Side-chain swaps in a minibinder against a Papaver ubiquitin-like domain

The target was a ubiquitin-like domain-containing protein from Papaver.

Target sequence: MSGNPGEATEHAGFISLKIKSNDGIEVFFWTKRNIKLLKLMIAYCDRKELDINTIVFLMDGTAIKAEQTPDELQLEDGDEIDAFEQQI

Starting binder sequence: SPKEVYVIMRAGEEEDGEPNWNKVTVEMLRHFLRVHNSPEVREALRREIEAGVKDPEKKRALLEVLN

Folding the sequences together gives this model.
């Protein structure tokens, strides 16, 4: 019986996500799978000095909602999120 | 010109959202690098580890992964 003795590694619930936009800057988030994506959106906008109300976050062309989590969207390590400025 | 890369460790800790780099292990860091293996990412990680890890032996071990 081959078991996994890694039960002591409770930090295994982390995921890395890439957020990209057309400005050539990439932002990587290393975060727990159960956080609200709102926290990622806020941190992204703070780091890039953007107004969160002007940015849409997409996964495979579908808008991501602030109350969703990586687990609910079944995200995996290395998944990419697109950040777009809403048109004005 | 070279891409600028930022690594933000939002630990997913409930309220504060502040990362705790002291809880990052060598194995976790190696796993992250298998997914994101670029010089730009390594540089961003080095900067965060130097700023966030207080234990000198752990800091050295993590930084060695990045070399």

All structures and binding effects described here were predicted by computation, and none was measured experimentally.

The first variant made two swaps in the binder, H36I and V41W. His36, in a loop, had hydrogen-bonded to the target's Ser16 and rested against its Phe28, which Val41 in the binder's second helix also touched. The predicted effect was negative. The variant could not be placed reliably on the target, so its contacts were unknown. Losing the hydrogen bond or crowding Phe28 with tryptophan could each have been responsible.

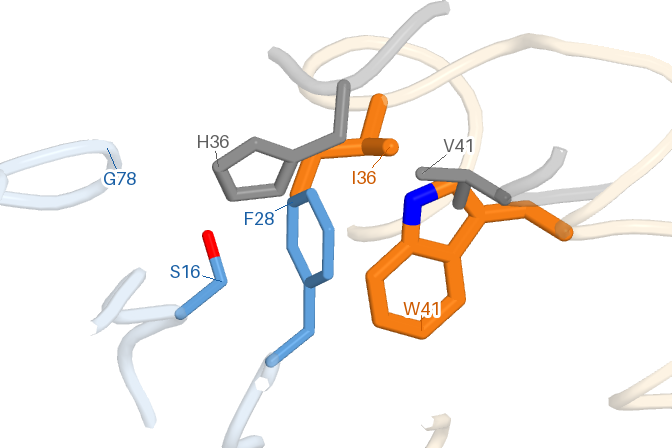
H36I and V41W near the target's Ser16, Phe28 and Gly78, with old side chains gray, new ones orange and target residues blue. Here and below, any dashes link polar atoms that lie close in one sampled model; the description keeps to bonds found in a majority of the models.

K3V and V5A changed the binder's N-terminal loop, where Lys3 had formed a salt bridge with the target's Glu26 and Val5 had leaned on its Phe28. This variant came out behind the starting design in the prediction, with no dependable pose. Valine cannot make a salt bridge and alanine offers less nonpolar surface, so both swaps plausibly gave something up.

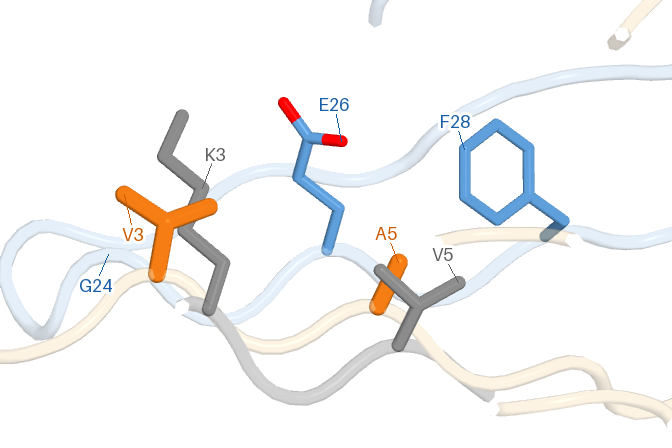
K3V and V5A beside the target's Gly24, Glu26 and Phe28.

Next came L29F and A51E. Leu29, in the binder's first helix, had touched the target's Trp30, while Ala51 in the second helix had no lasting target contact. The pair was predicted to be deleterious. No trustworthy complex emerged to explain why, though a rigid ring may fit less easily than leucine beside Trp30.

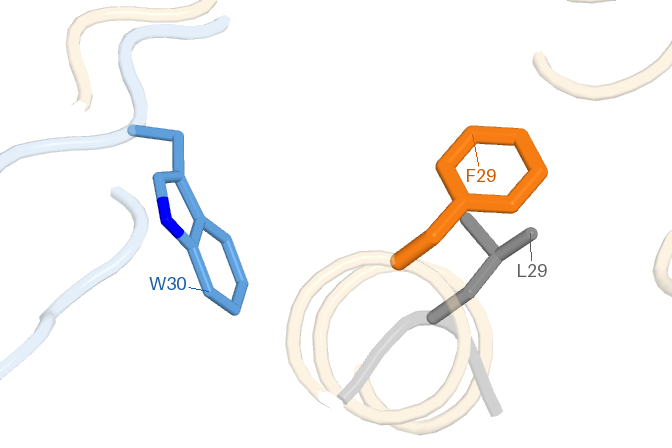
L29F next to the target's Trp30.

V5Y and H36V altered two binder loop residues that had lain against the target's Phe28, with His36 also bonding to its Ser16. The predicted effect was negative, and the pose was uncertain. Like isoleucine earlier, valine at position 36 had neither histidine's flat ring nor its polar atoms. Tyrosine may also have been too bulky for position 5.

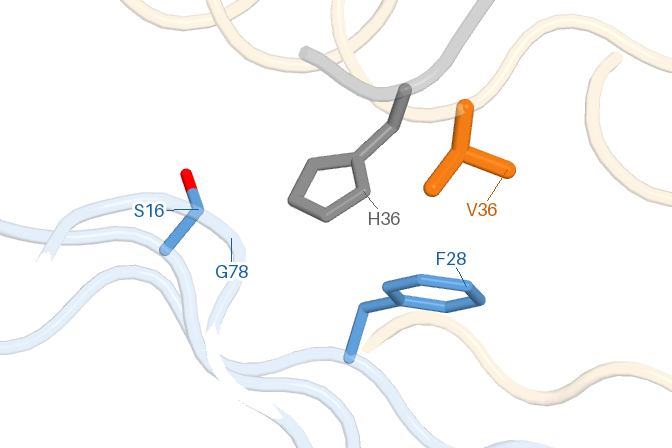
H36V with the target's Ser16, Phe28 and Gly78.

Y6F and V7R fell in the binder's strand. Tyr6 had covered the target's Ile25, Val27 and Arg47 while its backbone paired with Glu26 and Phe28; Val7 had only grazed Phe28. The variant came out far behind in the prediction and had no reliable placement. Valine favors strand geometry, so replacing it with a long, charged side chain may have unsettled the pairing, although the lost tyrosine hydroxyl could also have mattered.

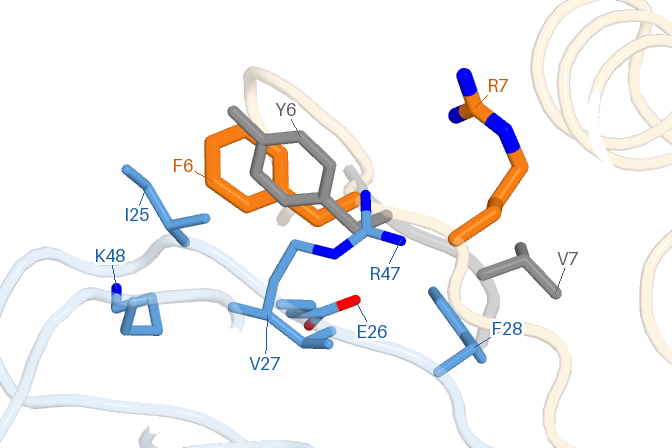
Y6F and V7R along the target's Ile25, Glu26, Val27, Phe28, Arg47 and Lys48.

Another variant combined E13Y with F32Y. The binder's loop residue Glu13 had brushed the target's Lys39, and Phe32 in the first helix had sat against the target's Ser16 and Trp30. These swaps were predicted to be deleterious. Without a credible pose the cause stayed open, but a hydroxyl added to an enclosed ring needs both room and a hydrogen-bond partner.

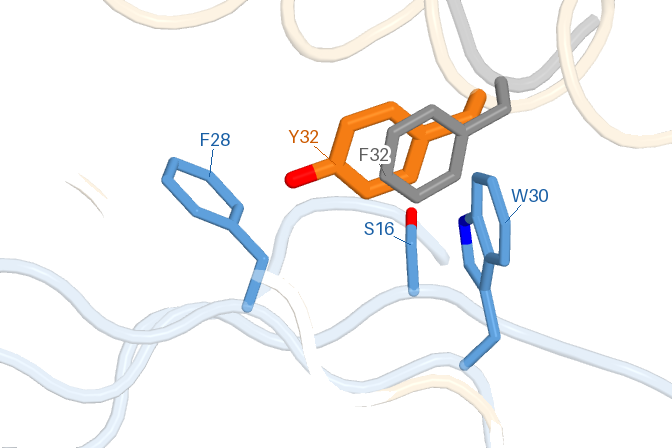
F32Y among the target's Ser16, Phe28 and Trp30.

R10Q was paired with V35L. Arg10, just beyond the binder's strand, had touched the target's Phe29 and Ala43 and made backbone hydrogen bonds involving its Trp30 and Thr31. Val35, in the first helix, had met the target's Asp77. The predicted effect was positive, and this variant replaced the starting design as the incumbent.

Gln10 kept the backbone bond to Trp30, lay against Phe29, Thr31 and Lys39, and hydrogen-bonded to the Lys39 backbone. Leu35 still met Asp77. A neutral amide probably suited the neighborhood of a target lysine better than a positive arginine did, though the two swaps could not be credited separately.

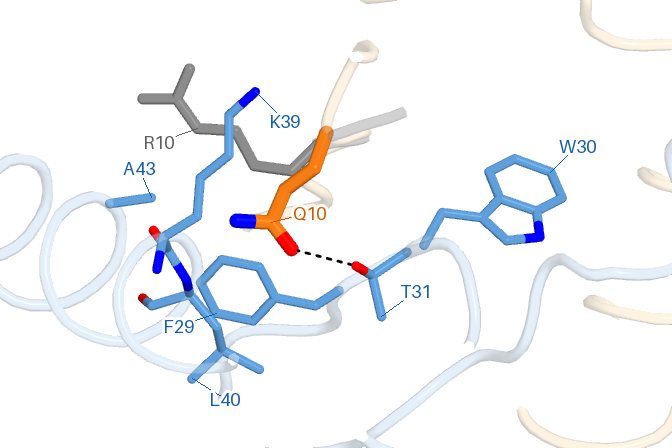
R10Q with the target's Phe29, Trp30, Thr31, Lys39, Leu40 and Ala43.

W21F and H36F each put phenylalanine into a binder loop. Trp21 had touched the target's Trp30, and His36 had engaged its Ser16 and Phe28. The variant came out ahead in the prediction and became the incumbent.

Phe21 stayed on Trp30. Phe36 gave up the hydrogen bond but spread across the target's Ser16, Leu17, Lys18, Phe28 and Gly78. The binder's Val7 and Leu45 also reached Trp30, and its Leu35 reached Gly78. The hydrogen bond was apparently dispensable, and the earlier swaps at position 36 may instead have suffered from lacking a broad, flat ring.

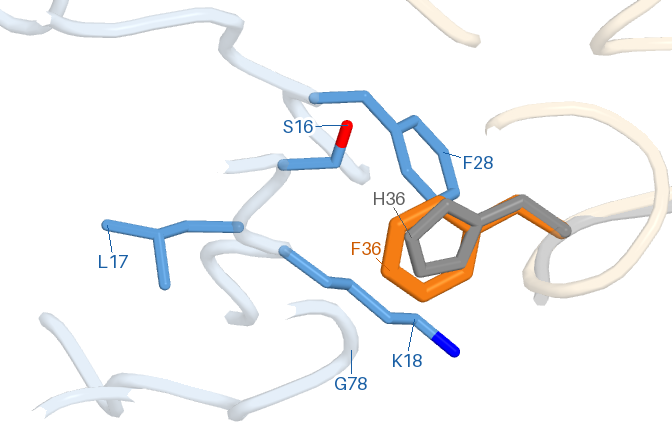
H36F against the target's Ser16, Leu17, Lys18, Phe28 and Gly78.

E13Q came with F21W, which restored the original tryptophan. The binder's Glu13 had been at the fringe of the target's Lys39, and Phe21 had contacted its Trp30. The predicted effect was strongly negative. Gln13 only skimmed the target's Ile35 and Lys39, and Trp21 still met Trp30. The binder's Gln10 gained contacts, but its Val7 left Trp30 and its Glu48 lost a salt bridge to the target's Arg47. The larger ring may have shifted the fit, or the charge on Glu13 may have helped near Lys39.

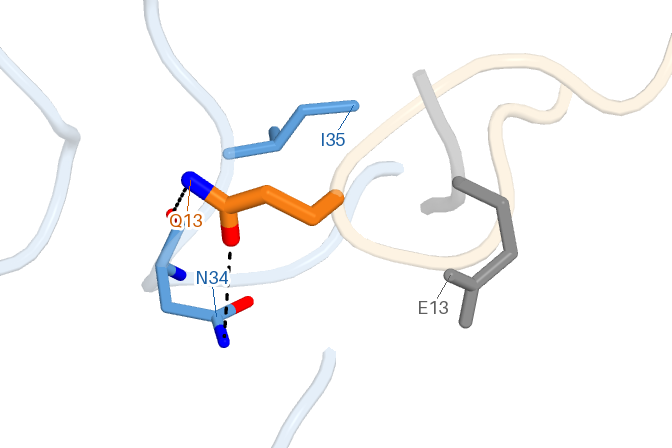
E13Q near the target's Asn34 and Ile35.

F32Y returned alongside L35K, both in the binder's first helix. In the incumbent, Phe32 had nestled among the target's Ser16, Phe28 and Trp30, and Leu35 had touched its Asp77 and Gly78. The combination was predicted to be highly deleterious, and it yielded no dependable pose. Lysine might have been expected to pair with Asp77, but any such attraction did not rescue the variant. Both swaps put polar groups where nonpolar contact probably served better.

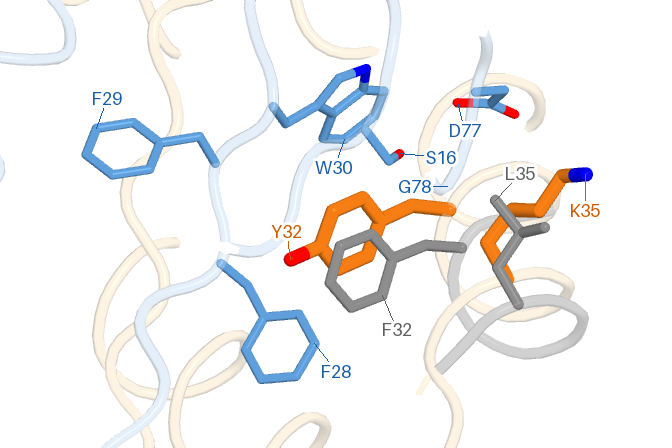
F32Y and L35K with the target's Ser16, Phe28, Phe29, Trp30, Asp77 and Gly78.

Y6F and L29F were then tried together. The binder's Tyr6 had paired with the target strand and covered Ile25, Val27 and Arg47, while Leu29 had touched the target's Trp30. The variant came out behind the incumbent in the prediction. Both new phenylalanines kept their predecessors' partners, so the contacts did not explain the decline.

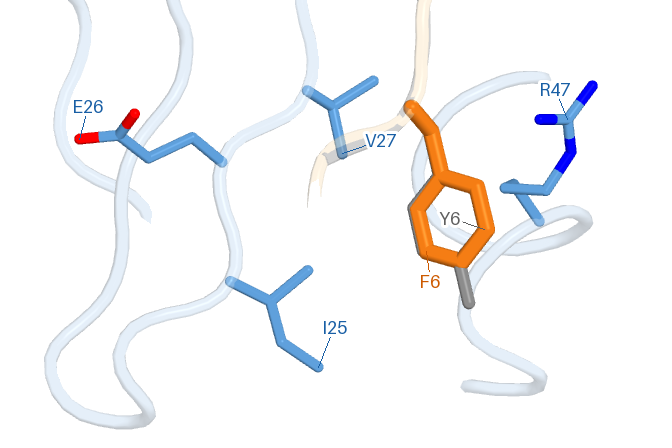
Y6F beside the target's Ile25, Glu26, Val27 and Arg47.

E4T and F32Q followed. The binder's loop residue Glu4 had touched the target's Ile25 and bonded backbone to backbone with its Glu26, and Phe32 had filled the space by the target's Ser16, Phe28 and Trp30. The predicted effect was large and negative. Thr4 kept the old contacts. Gln32 hydrogen-bonded to Ser16 and Trp30 but no longer reached Phe28, and the binder's Phe36 slipped off the target's Leu17. The new hydrogen bonds probably could not repay the loss of aromatic packing, consistent with the tyrosine variants at position 32.

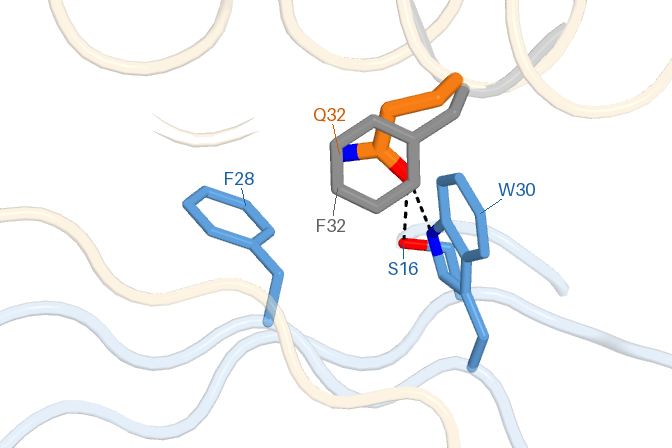
F32Q facing the target's Ser16, Phe28 and Trp30.

L35V restored the original valine and was accompanied by G52R. The binder's Leu35 had contacted the target's Asp77 and Gly78; Gly52, in the second helix, had no regular partner. The pair was predicted to be beneficial, and the variant became the incumbent.

Val35 touched Ser16 and Asp77, while Arg52 sat near the target's Arg47, an unfavorable meeting of like charges. The binder's Gln10 and Thr25 gained hydrogen bonds to the target's Thr31 and Glu10, respectively, and some nonpolar contacts with its Trp30 and Phe14 disappeared. These mixed changes gave no clear explanation, although replacing glycine may have steadied the helix. The return to valine also suggested that leucine had not driven the earlier gain.

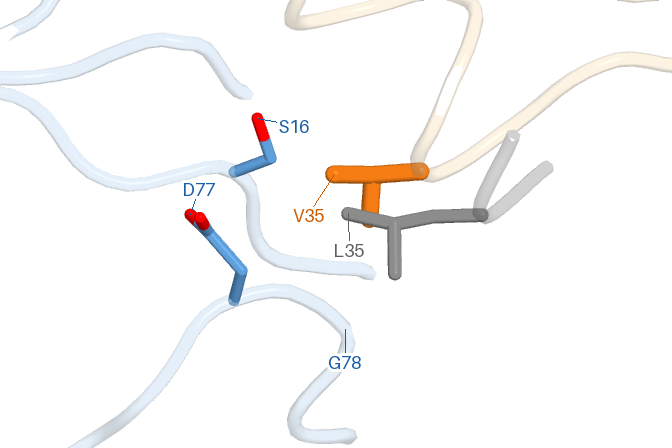
L35V with the target's Ser16, Asp77 and Gly78.

The next swaps were N20L and E27D. The binder's loop residue Asn20 had made no persistent target contact. Glu27, in the first helix, had hydrogen-bonded to the backbone of the target's Glu10 and His11 and to the His11 side chain, despite sharing Glu10's charge. This variant came out far behind in the prediction. Leu20 found no partner, and Asp27 lost the hydrogen bonds while remaining close to Glu10. Aspartate, one carbon shorter, probably kept the repulsion without the reach that had offset it.

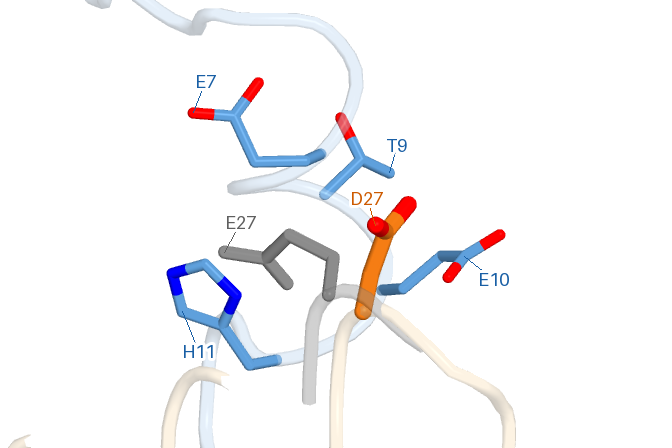
E27D near the target's Glu7, Thr9, Glu10 and His11.

F36I and V41A changed two binder residues on the target's Phe28, with Phe36 having also spanned its Ser16, Leu17, Lys18 and Gly78. They were predicted to be strongly deleterious. Ile36 retained only Phe28, Ala41 hardly reached it, and the binder's Glu27 lost its bonds to the target's His11. The smaller side chains most likely left this patch underfilled.

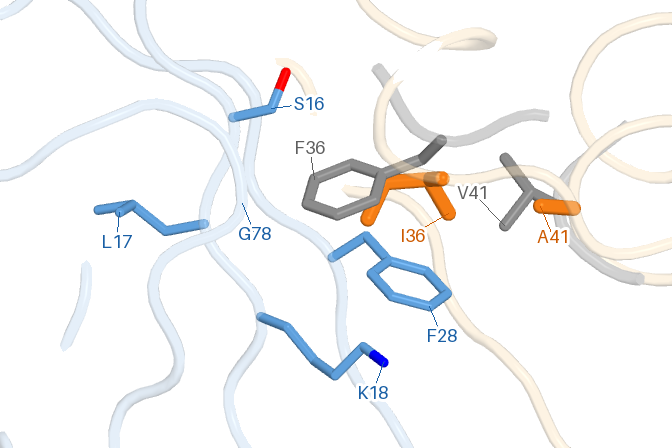
F36I and V41A by the target's Ser16, Leu17, Lys18, Phe28 and Gly78.

V5I and V7D flanked the binder's Tyr6. Val5 had rested on the target's Phe28, and Val7 had lightly touched its Phe28 and Arg47. The predicted effect was sharply negative. Neither new residue held a target contact, and Tyr6 lost both the target's Ile25 and its backbone bond to Glu26. Aspartate is a poor strand former and may have frayed the pairing, making it the second charged residue to fare badly at position 7.

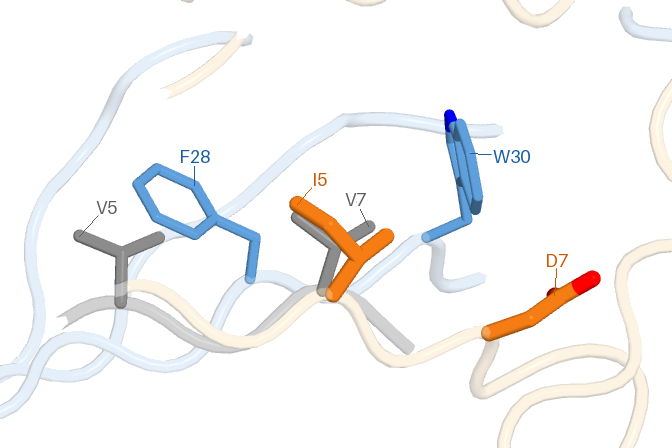
V7D and V5I near the target's Phe28 and Trp30, with the old binder laid onto the new pose.

Y6V was combined with F36K. The binder's Tyr6 had covered the target's Ile25, Val27 and Arg47, and Phe36 had occupied the patch between its Ser16, Phe28 and Gly78. In the prediction the variant came out far behind. Val6 preserved the backbone pairing but lost Ile25 and Val27. Lys36 formed a salt bridge with the target's Glu26, yet kept only Phe28 of its former neighbors. The salt bridge apparently could not replace the surface that two aromatic rings had buried.

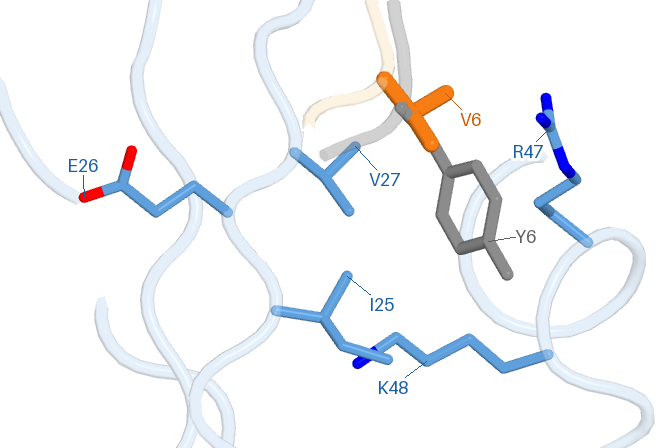
Y6V alongside the target's Ile25, Glu26, Val27, Arg47 and Lys48.

P2L and P19G replaced two binder loop prolines, neither of which had maintained contact with the target. The predicted effect was positive, and the variant became the incumbent. The new residues found no partners either, and the binder's Glu4 lost its contacts with the target's Ile25 and Glu26. The interface did not account for the gain; releasing proline's backbone constraints may have let the loops settle differently.

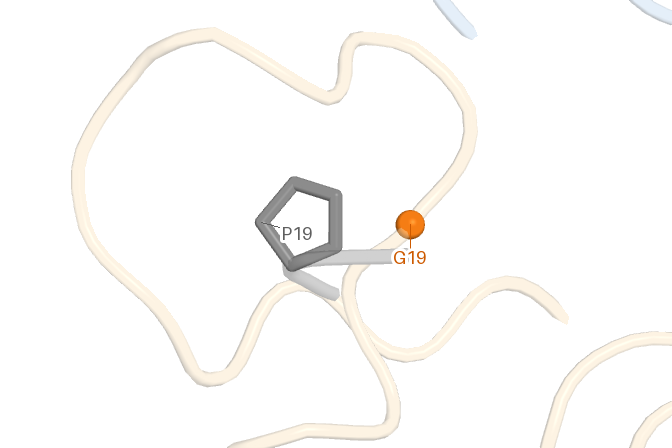
P19G with the old binder laid onto the new pose and no target residue close enough to draw.

That variant was the best overall, coming out far ahead of the starting design in the prediction, with a confidently modelled interface. It carried P2L, R10Q, P19G, W21F, H36F and G52R, with position 35 back at valine.

Final binder sequence: SLKEVYVIMQAGEEEDGEGNFNKVTVEMLRHFLRVFNSPEVREALRREIEARVKDPEKKRALLEVLN

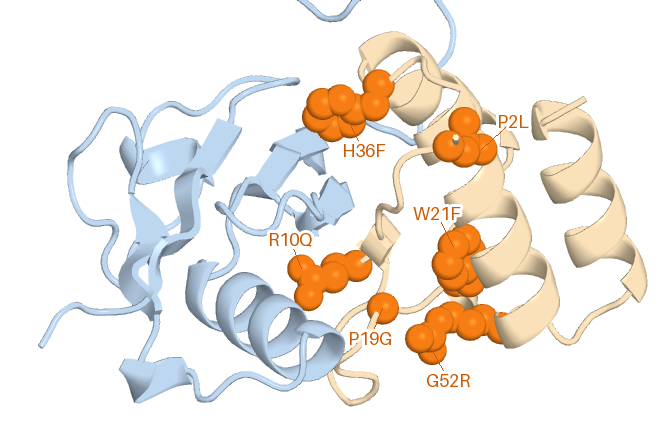
The whole final complex, with the target pale blue, the binder pale orange and side chains that differ from the start as orange spheres.

Because swaps always came in pairs, preferences at single positions remain inferences. The predictions favored a binder strand whose Tyr6 and Ile8, extended by Gln10, paired with the target's backbone from Glu26 to Trp30. They favored tyrosine at binder position 6, valines at 5 and 7, and a neutral amide at 10 near the target's Lys39.

Over the target's Ser16, Phe28 and Trp30, the predictions favored nonpolar cover: phenylalanine at binder positions 32 and 36, supported by valines at 35 and 41 and by the untested Met9 and Met28. Phenylalanine at 21 and leucine at 29 were preferred to larger residues. At the rim, the best model kept the binder's Glu27 bonded to the target's Glu10 and His11, and salt bridges from binder Lys3 and Glu48 to target Glu26 and Arg47. The predictions disfavored charge at binder position 7, polar groups at 32, branched aliphatic residues or lysine at 36, and a shorter acid at 27.